The target is a carbamoyl-phosphate synthase small subunit N-terminal domain-containing protein from Actinomycetaceae.

Target sequence: MSIAVLVTSDGHVFSGRAFGAIGEVVAPAVIDASVADYPRVLASADNGGKIVLFASPHIGNVGIPAPFEPKAVGVVVREVSKVASNWQSKAELEPSLRAAGVVGIEGIDTRALVKLLVKSPDLRVGIFSGTVIDSHDLEEGARIPRDLVNCLQSRVKGAN

Starting nanobody, numbered sequentially along the chain: EVKLVESGGGLVQPGGSLRLSCAASGSISGFYEIGWYRQTPGKQRDLVADIESDGTIDYGDSVKGRFTISRDNTKNTVYLQMNSLKPEDTAVYYCYGLGVTGKVYWGQGTQVTVSS

Predicted structure:
Amino acid sequence: MSIAVLVTSDGHVFSGRAFGAIGEVVAPAVIDASVADYPRVLASADNGGKIVLFASPHIGNVGIPAPFEPKAVGVVVREVSKVASNWQSKAELEPSLRAAGVVGIEGIDTRALVKLLVKSPDLRVGIFSGTVIDSHDLEEGARIPRDLVNCLQSRVKGAN
Amino acid sequence: EVKLVESGGGLVQPGGSLRLSCAASGSISGFYEIGWYRQTPGKQRDLVADIESDGTIDYGDSVKGRFTISRDNTKNTVYLQMNSLKPEDTAVYYCYGLGVTGKVYWGQGTQVTVSS
């Protein structure tokens, strides 16, 4: 639906679709590659203040806690096949993330992002959606304008 | 807890071959990825090859077609067969593993030198 952009502090750019909350977040990124219960991982204190990259195509979901209290501030969801069980689990997770304010992105090359994080584990990442992206009238799959990339990268490098 | 130890590095002539081994002190079946990076002085580590848990293999562009990665889970060992070596392949080669919890394990590195 909505376009989102992920930018790393060293200037790599990924374009995808907004997932969860619409907004902007900059934080360190960490990888979770388990076949995991996504709500439990996002609520883990170990992931507080971080963007969690889910590298596994499987979205485990044993239920959304009420209240759902994620400690992670952002999420990258791997693009998965349209297997009905995986699709339904993703559809159940997104409204909960939106309600909790967790900014997310899907539909990017998560394998490439994993390679970046392996060699640079302190790499800062920003996920951007909403007005800052929509004002550029981007189409899905379109190249992100250089001036926008430079602006977003500057915000990723300058953020606390 | 898991330690990775590289071996098989050395000096080789251009066009030659080497086989690197990476022995793990524990099971490698729990790794999401395992493989090899290399580093020349003053540069970041670059991907050479890796194997993901689903069997997907990825190679760096400069080594595709010349290097082959494989693993033996019963020996907890990963191999890198390096053929048609060039002076540009001179580097320290590091074994690495990415655990399912996101922890990255690095070996100590083994020097490969291809003399021109």

Every structure and effect described here comes from a computer prediction, and none has been measured.

## Variant 1: position 56

The mutation T56->Q lengthens a polar side chain in the binder's CDR2, where threonine rests against target R111. Predicted affinity is about the same, and the starting design stays. Glutamine keeps the contact and adds a hydrogen bond to R111. That bond may be worth little because it replaces similar bonds to water.

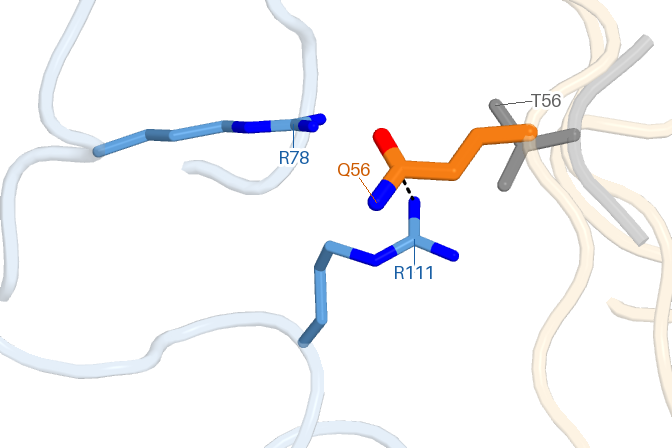
T56->Q beside target R78 and R111, with the old side chain in gray, the new one in orange and target residues in blue. In every panel, a dashed line is a polar contact in that particular model; the description keeps to bonds found in a majority of the models.

## Variant 2: position 98

In CDR3, L98 lies against I31 on a target strand, and L98->Y replaces it with a larger, aromatic residue. The modelled interaction gets much weaker. The variant has no reliable placement on the target, so its contacts cannot be read. A rigid ring with a hydroxyl may not fit the space that leucine fills.

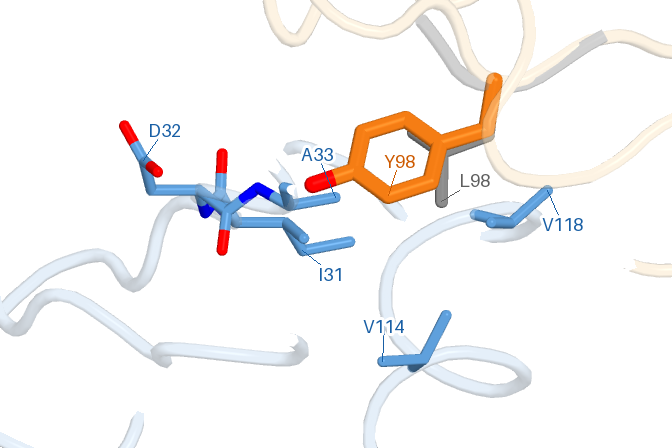
L98->Y, laid onto the earlier design's pose, with target I31, D32, A33, V114 and V118.

## Variant 3: position 56

T56->N puts a short amide where threonine meets target R111. The prediction is essentially unchanged, and the mutation is not kept. Asparagine still touches R111, while binder Y32 loses its hydrogen bond to target R78. Position 56 seems tolerant of different polar side chains, and the lost bond may matter little.

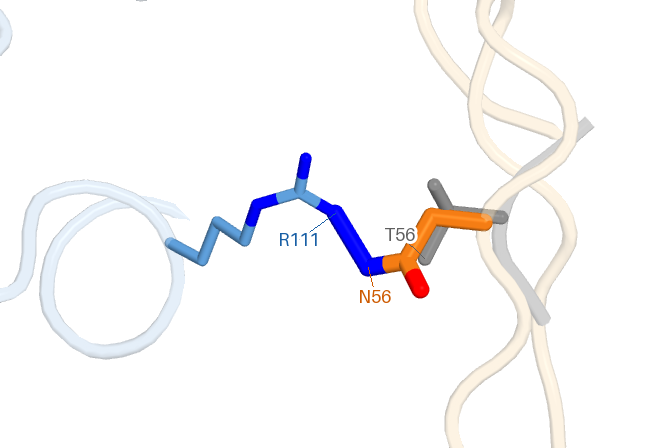
T56->N next to target R111.

## Variant 4: positions 52, 56 and 104

Three side chains shrink together in E52->D, T56->S and V104->A. In CDR2, E52 forms salt bridges with target R111 and K115, and T56 touches R111. In CDR3, V104 meets target V118. This variant comes out behind in the prediction, and its position on the target is uncertain. Shorter side chains may fall short of their partners, but no single mutation can be blamed.

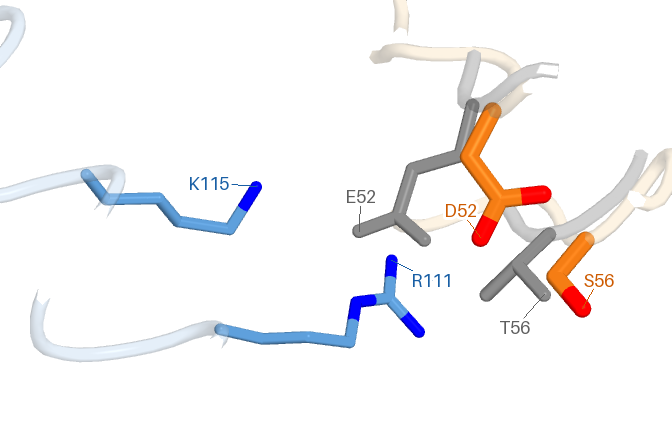
E52->D and T56->S with target R111 and K115.

## Variant 5: position 32

Y32->K exchanges a CDR1 ring for a flexible, positive side chain. The tyrosine sits against target A33 and A55, and hydrogen-bonds to the A55 backbone and to R78. Predicted affinity is lower, and no dependable binding geometry emerges. Lysine probably covers the alanines poorly, and it would bring a like charge near R78.

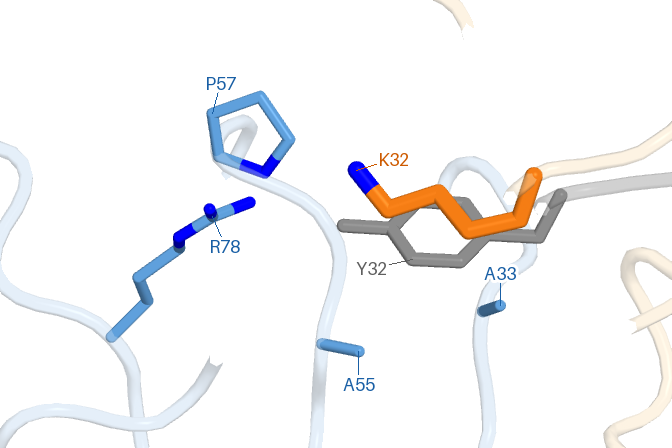
Y32->K among target A33, A55, P57 and R78.

## Variant 6: position 98

L98->A cuts the leucine that touches target I31 down to a methyl group. The variant falls far behind in the prediction, without a trustworthy docked structure. Alanine likely leaves a gap in the hydrophobic contact. Since tyrosine also fares badly, this site appears to need a particular size and shape.

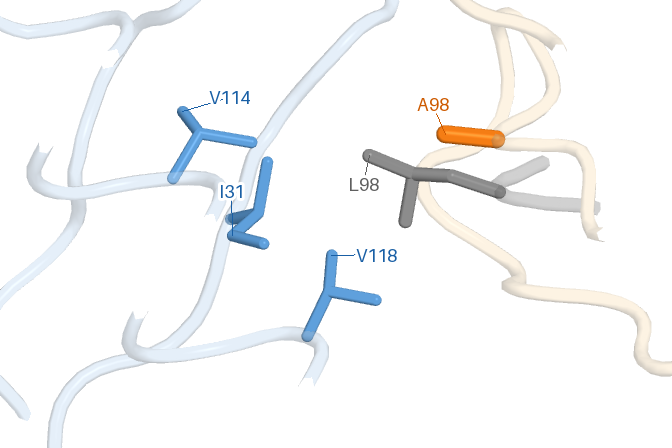
L98->A with target I31, V114 and V118.

## Variant 7: position 96

Y96, at the base of CDR3, leans on V118 in the target's helix. Y96->W enlarges its ring system. Predicted affinity is much lower, and the model cannot place the binder with confidence. Binder Y37, V104 and W106 also gather around V118, so there may be no room for an indole.

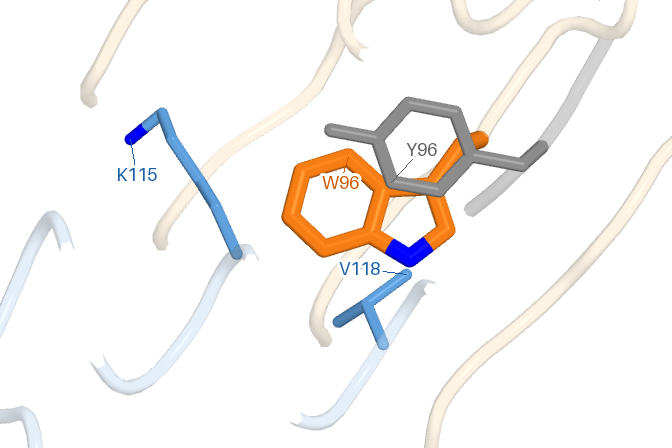
Y96->W near target K115 and V118.

## Variant 8: positions 32, 54 and 98

This variant combines Y32->W, D54->V and L98->I. Y32 contacts target A33, A55 and R78, D54 in CDR2 forms a salt bridge with R111, and L98 touches I31. The modelled interaction becomes far weaker, leaving no credible arrangement to inspect. A bulkier ring, a lost negative charge and a shifted branch point could each do harm, and their effects cannot be separated.

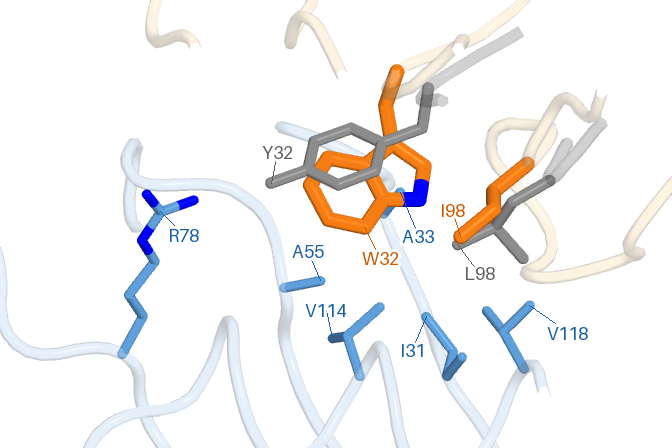
Y32->W and L98->I with target I31, A33, A55, R78, V114 and V118.

## Variant 9: position 32

Y32->L puts an aliphatic side chain in place of the tyrosine that covers target A33 and A55 and hydrogen-bonds to A55 and R78. Predicted affinity is far lower, and the binder's placement is unreliable. Hydrophobicity alone seems insufficient. Leucine lacks both the flat ring and the hydroxyl, so this variant cannot tell us which matters.

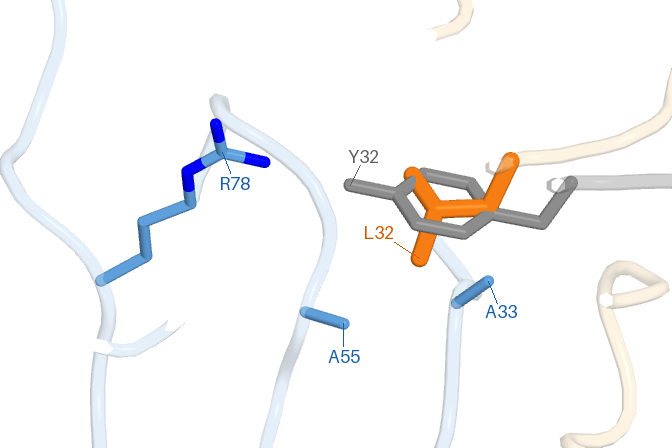
Y32->L beside target A33, A55 and R78.

## Variant 10: position 30

G30 in CDR1 has no consistent contact with the target, and G30->S gives it a small polar side chain. The modelled interaction is about as strong as before, so the starting design remains the best so far. Serine makes no lasting contact either, which probably explains the indifference. Binder T56 loses its contact with target R111 at no apparent cost.

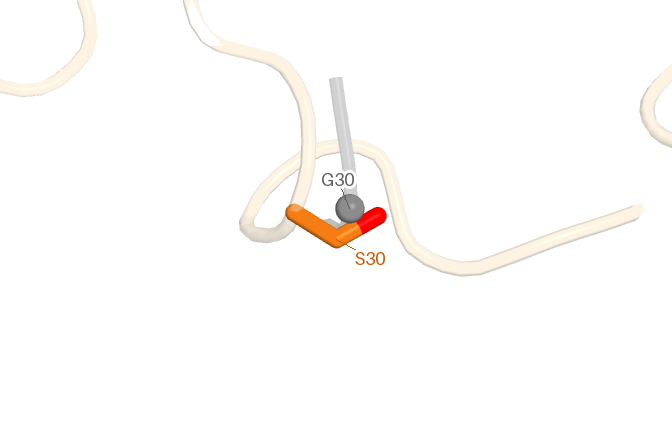
G30->S, with no target residue close enough to be drawn.

## Variant 11: position 32

Y32->F removes only the hydroxyl from the residue that rests on target A33 and A55 and hydrogen-bonds to A55 and R78. The variant comes out ahead in the prediction and becomes the best design so far.

The hydrogen bonds are gone, but the ring keeps both alanines and also reaches target S56. Binder E52 gains a salt bridge with R78. The ring thus seems to be the useful part of tyrosine, and dropping the hydroxyl may free R78 for a charged partner.

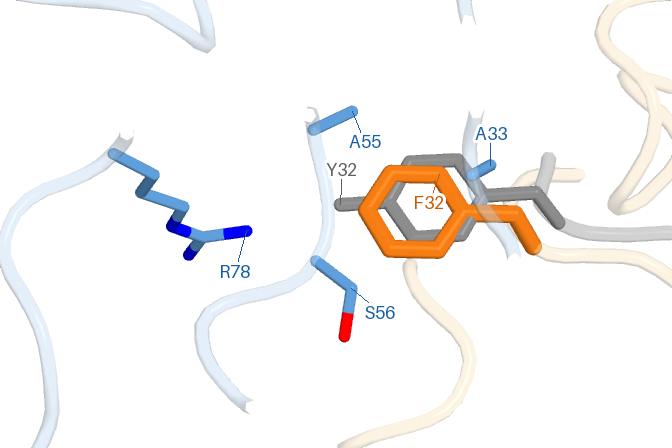
Y32->F with target A33, A55, S56 and R78.

## Variant 12: position 32

The ring of F32 lies against target A33, A55 and S56, and F32->I swaps it for a branched aliphatic group. The modelled interaction gets much weaker, with no well-defined complex, so F32 stays. Isoleucine echoes leucine, suggesting that this target loop is better matched by a broad aromatic face.

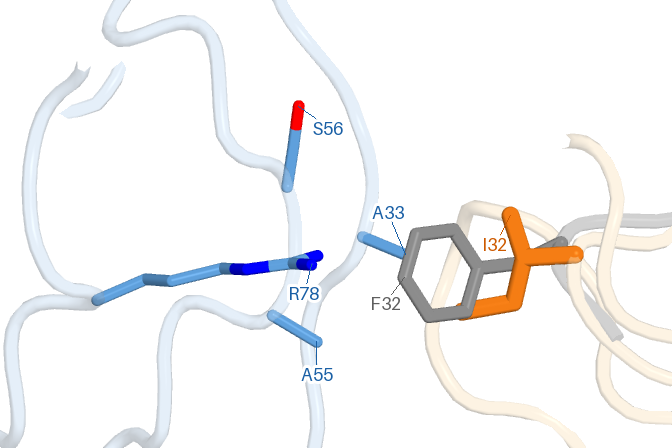
F32->I with target A33, A55, S56 and R78.

## Variant 13: position 33

Binder E33 in CDR1 forms a salt bridge with target K115. E33->M replaces it with an uncharged side chain of similar length. Predicted affinity is higher, and this becomes the best design so far, carrying F32 and M33.

Methionine only grazes target R111, V114 and K115, so the contacts do not readily explain the gain. One possibility is that glutamate pays more for shedding water than its salt bridge returns, especially with the acidic binder residue D50 nearby.

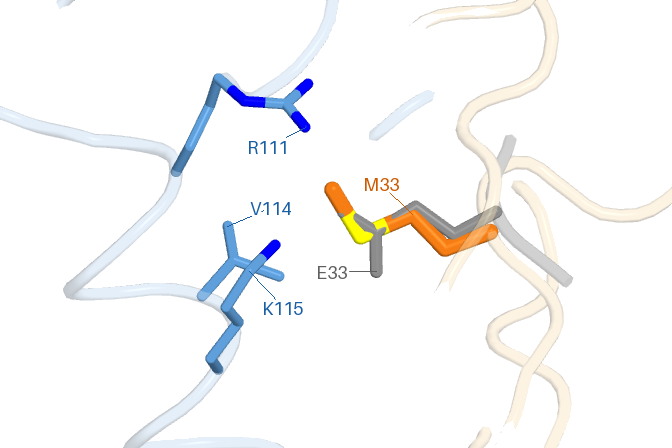
E33->M facing target R111, V114 and K115.

## Variant 14: positions 33, 57 and 104

M33->V, I57->D and V104->W are made together. M33 brushes target R111, V114 and K115, I57 in CDR2 has no regular target contact, and V104 touches V118. The combination comes out far behind in the prediction and yields no convincing placement. Tryptophan might crowd V118, valine might lack methionine's reach, or aspartate might disturb CDR2. The cause remains open.

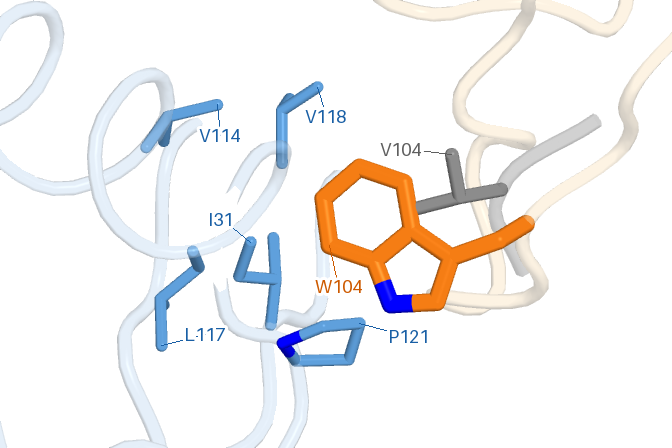
V104->W with target I31, V114, L117, V118 and P121.

## Variant 15: positions 56, 96 and 99

The mutations here are T56->I, Y96->F and G99->D. T56 touches target R111, Y96 touches V118, and G99 in CDR3 makes only glancing contact with A33. The modelled interaction gets stronger, and all three are carried into the best design so far.

Each new residue keeps its predecessor's partner. Elsewhere, the backbone of binder R45 gains a hydrogen bond to target K119, while binder D46 loses a salt bridge with K119 and binder D58 loses its packing against K115. Less polar side chains at 56 and 96 may suit the arginine's carbon chain and the valine, but none of the mutations can be credited alone.

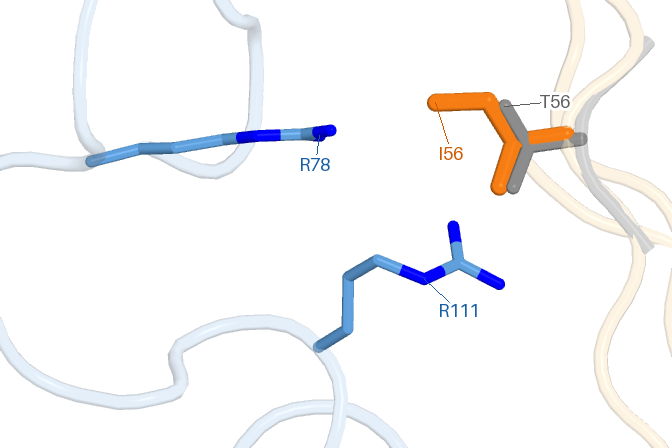
T56->I near target R78 and R111.

## Variant 16: position 32

F32->Y restores the hydroxyl to the ring that sits on target A33 and A55. Predicted affinity is lower, and phenylalanine is retained. Tyrosine touches the same alanines without regaining its earlier hydrogen bonds. The binder also loses the R45 backbone bond to target K119 and the D58 salt bridge with R111. With phenylalanine favored in two backgrounds, the hydroxyl looks like a liability.

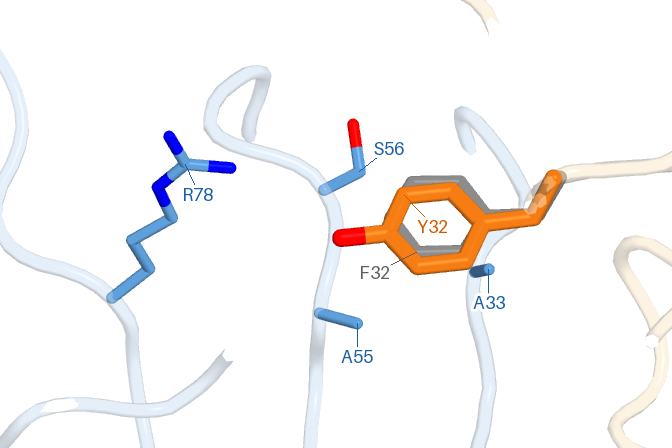
F32->Y beside target A33, A55, S56 and R78.

## Variant 17: positions 52, 58 and 100

This variant brings together E52->D, D58->F and V100->I. In CDR2, E52 forms salt bridges with target R78 and R111, and D58 with R111 and K115. In CDR3, V100 nestles against target A33 and S34 and makes backbone-to-backbone hydrogen bonds with them. The variant comes out behind in the prediction.

D52 still pairs with R111 but no longer with R78, and F58 touches K115 without any salt bridge. I100 keeps the backbone bonds but packs only against S34. The bond from binder R45 to target K119 also disappears. Poorer charge pairing is a plausible cause, although the mutations are not tested separately.

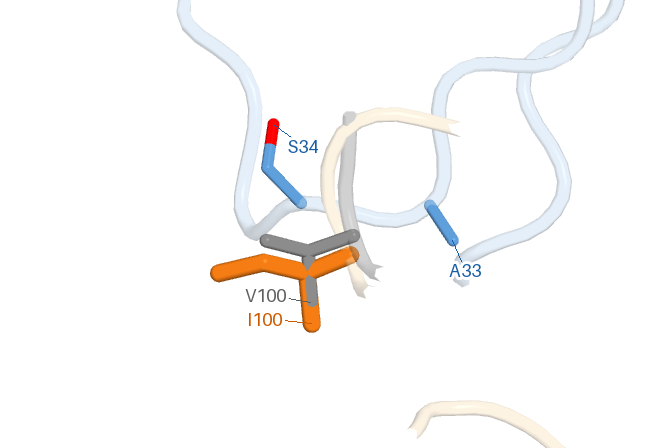
V100->I against target A33 and S34.

## Variant 18: position 58

D58->K reverses the charge of a binder residue that forms salt bridges with target R111 and K115. The modelled interaction gets much weaker, and D58 stays. Lysine touches R111, and the backbone of binder I56 gains a hydrogen bond to that arginine, but the salt bridges from position 58 are lost. Repulsion from the target's positive residues is the likely reason.

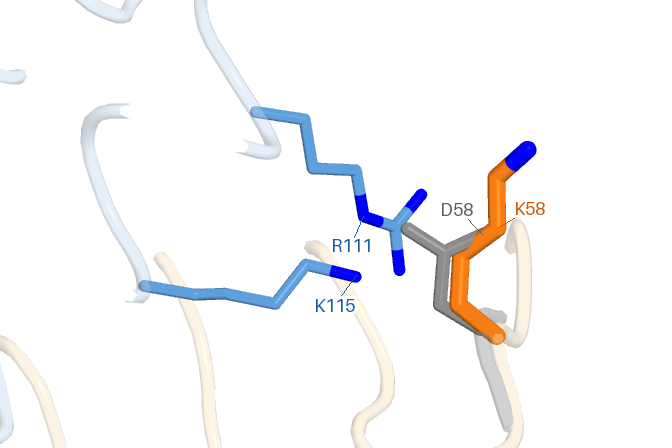
D58->K with target R111 and K115.

## The resulting design

The best design overall is variant 15, which carries Y32->F, E33->M, T56->I, Y96->F and G99->D. Its predicted affinity is much higher than the starting design's, and its interface is modelled with moderate confidence.

Final sequence: EVKLVESGGGLVQPGGSLRLSCAASGSISGFFMIGWYRQTPGKQRDLVADIESDGIIDYGDSVKGRFTISRDNTKNTVYLQMNSLKPEDTAVYYCFGLDVTGKVYWGQGTQVTVSS

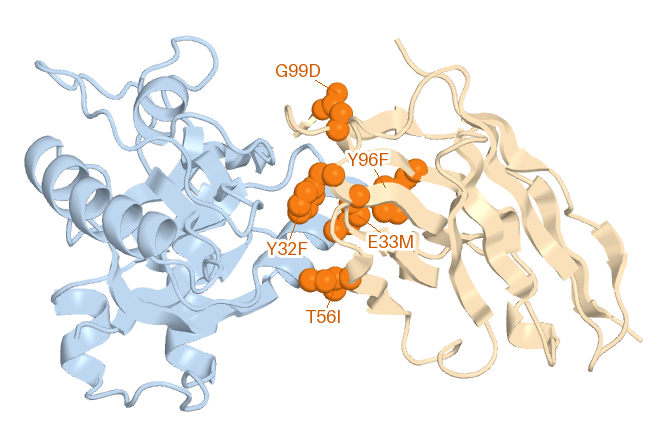
The whole final complex, with the target in pale blue, the binder in pale orange and side chains that differ from the start as orange spheres.

## What this target wants

The predictions favor acidic binder residues facing the target's positive cluster of R78, R111 and K115. Binder D50, E52 and D58 supply the salt bridges, and a positive charge at 58 is strongly disfavored. Not every acid helps, however: at binder position 33, methionine is preferred to glutamate and ends up against target V114 and K115. Position 56, beside R111, is comparatively permissive.

Over target A33 and A55, the predictions favor phenylalanine at binder position 32. Tyrosine and lysine do less well, and leucine and isoleucine do very poorly. Against target I31 they favor leucine at 98, with alanine and tyrosine both to be avoided. Binder V100 pairs its backbone with target A33 and S34, a contact present in both the starting and final models.

Target V118 is surrounded by the binder's hydrophobic Y37, F96, V104 and W106. Y37 also hydrogen-bonds to the K115 backbone, though neither it nor W106 is tested by mutation. Here the predictions favor keeping a single aromatic ring at 96 and avoiding tryptophan. Across the interface, they reward well-fitted nonpolar side chains and well-placed negative charges more than added bulk or extra hydrogen bonds.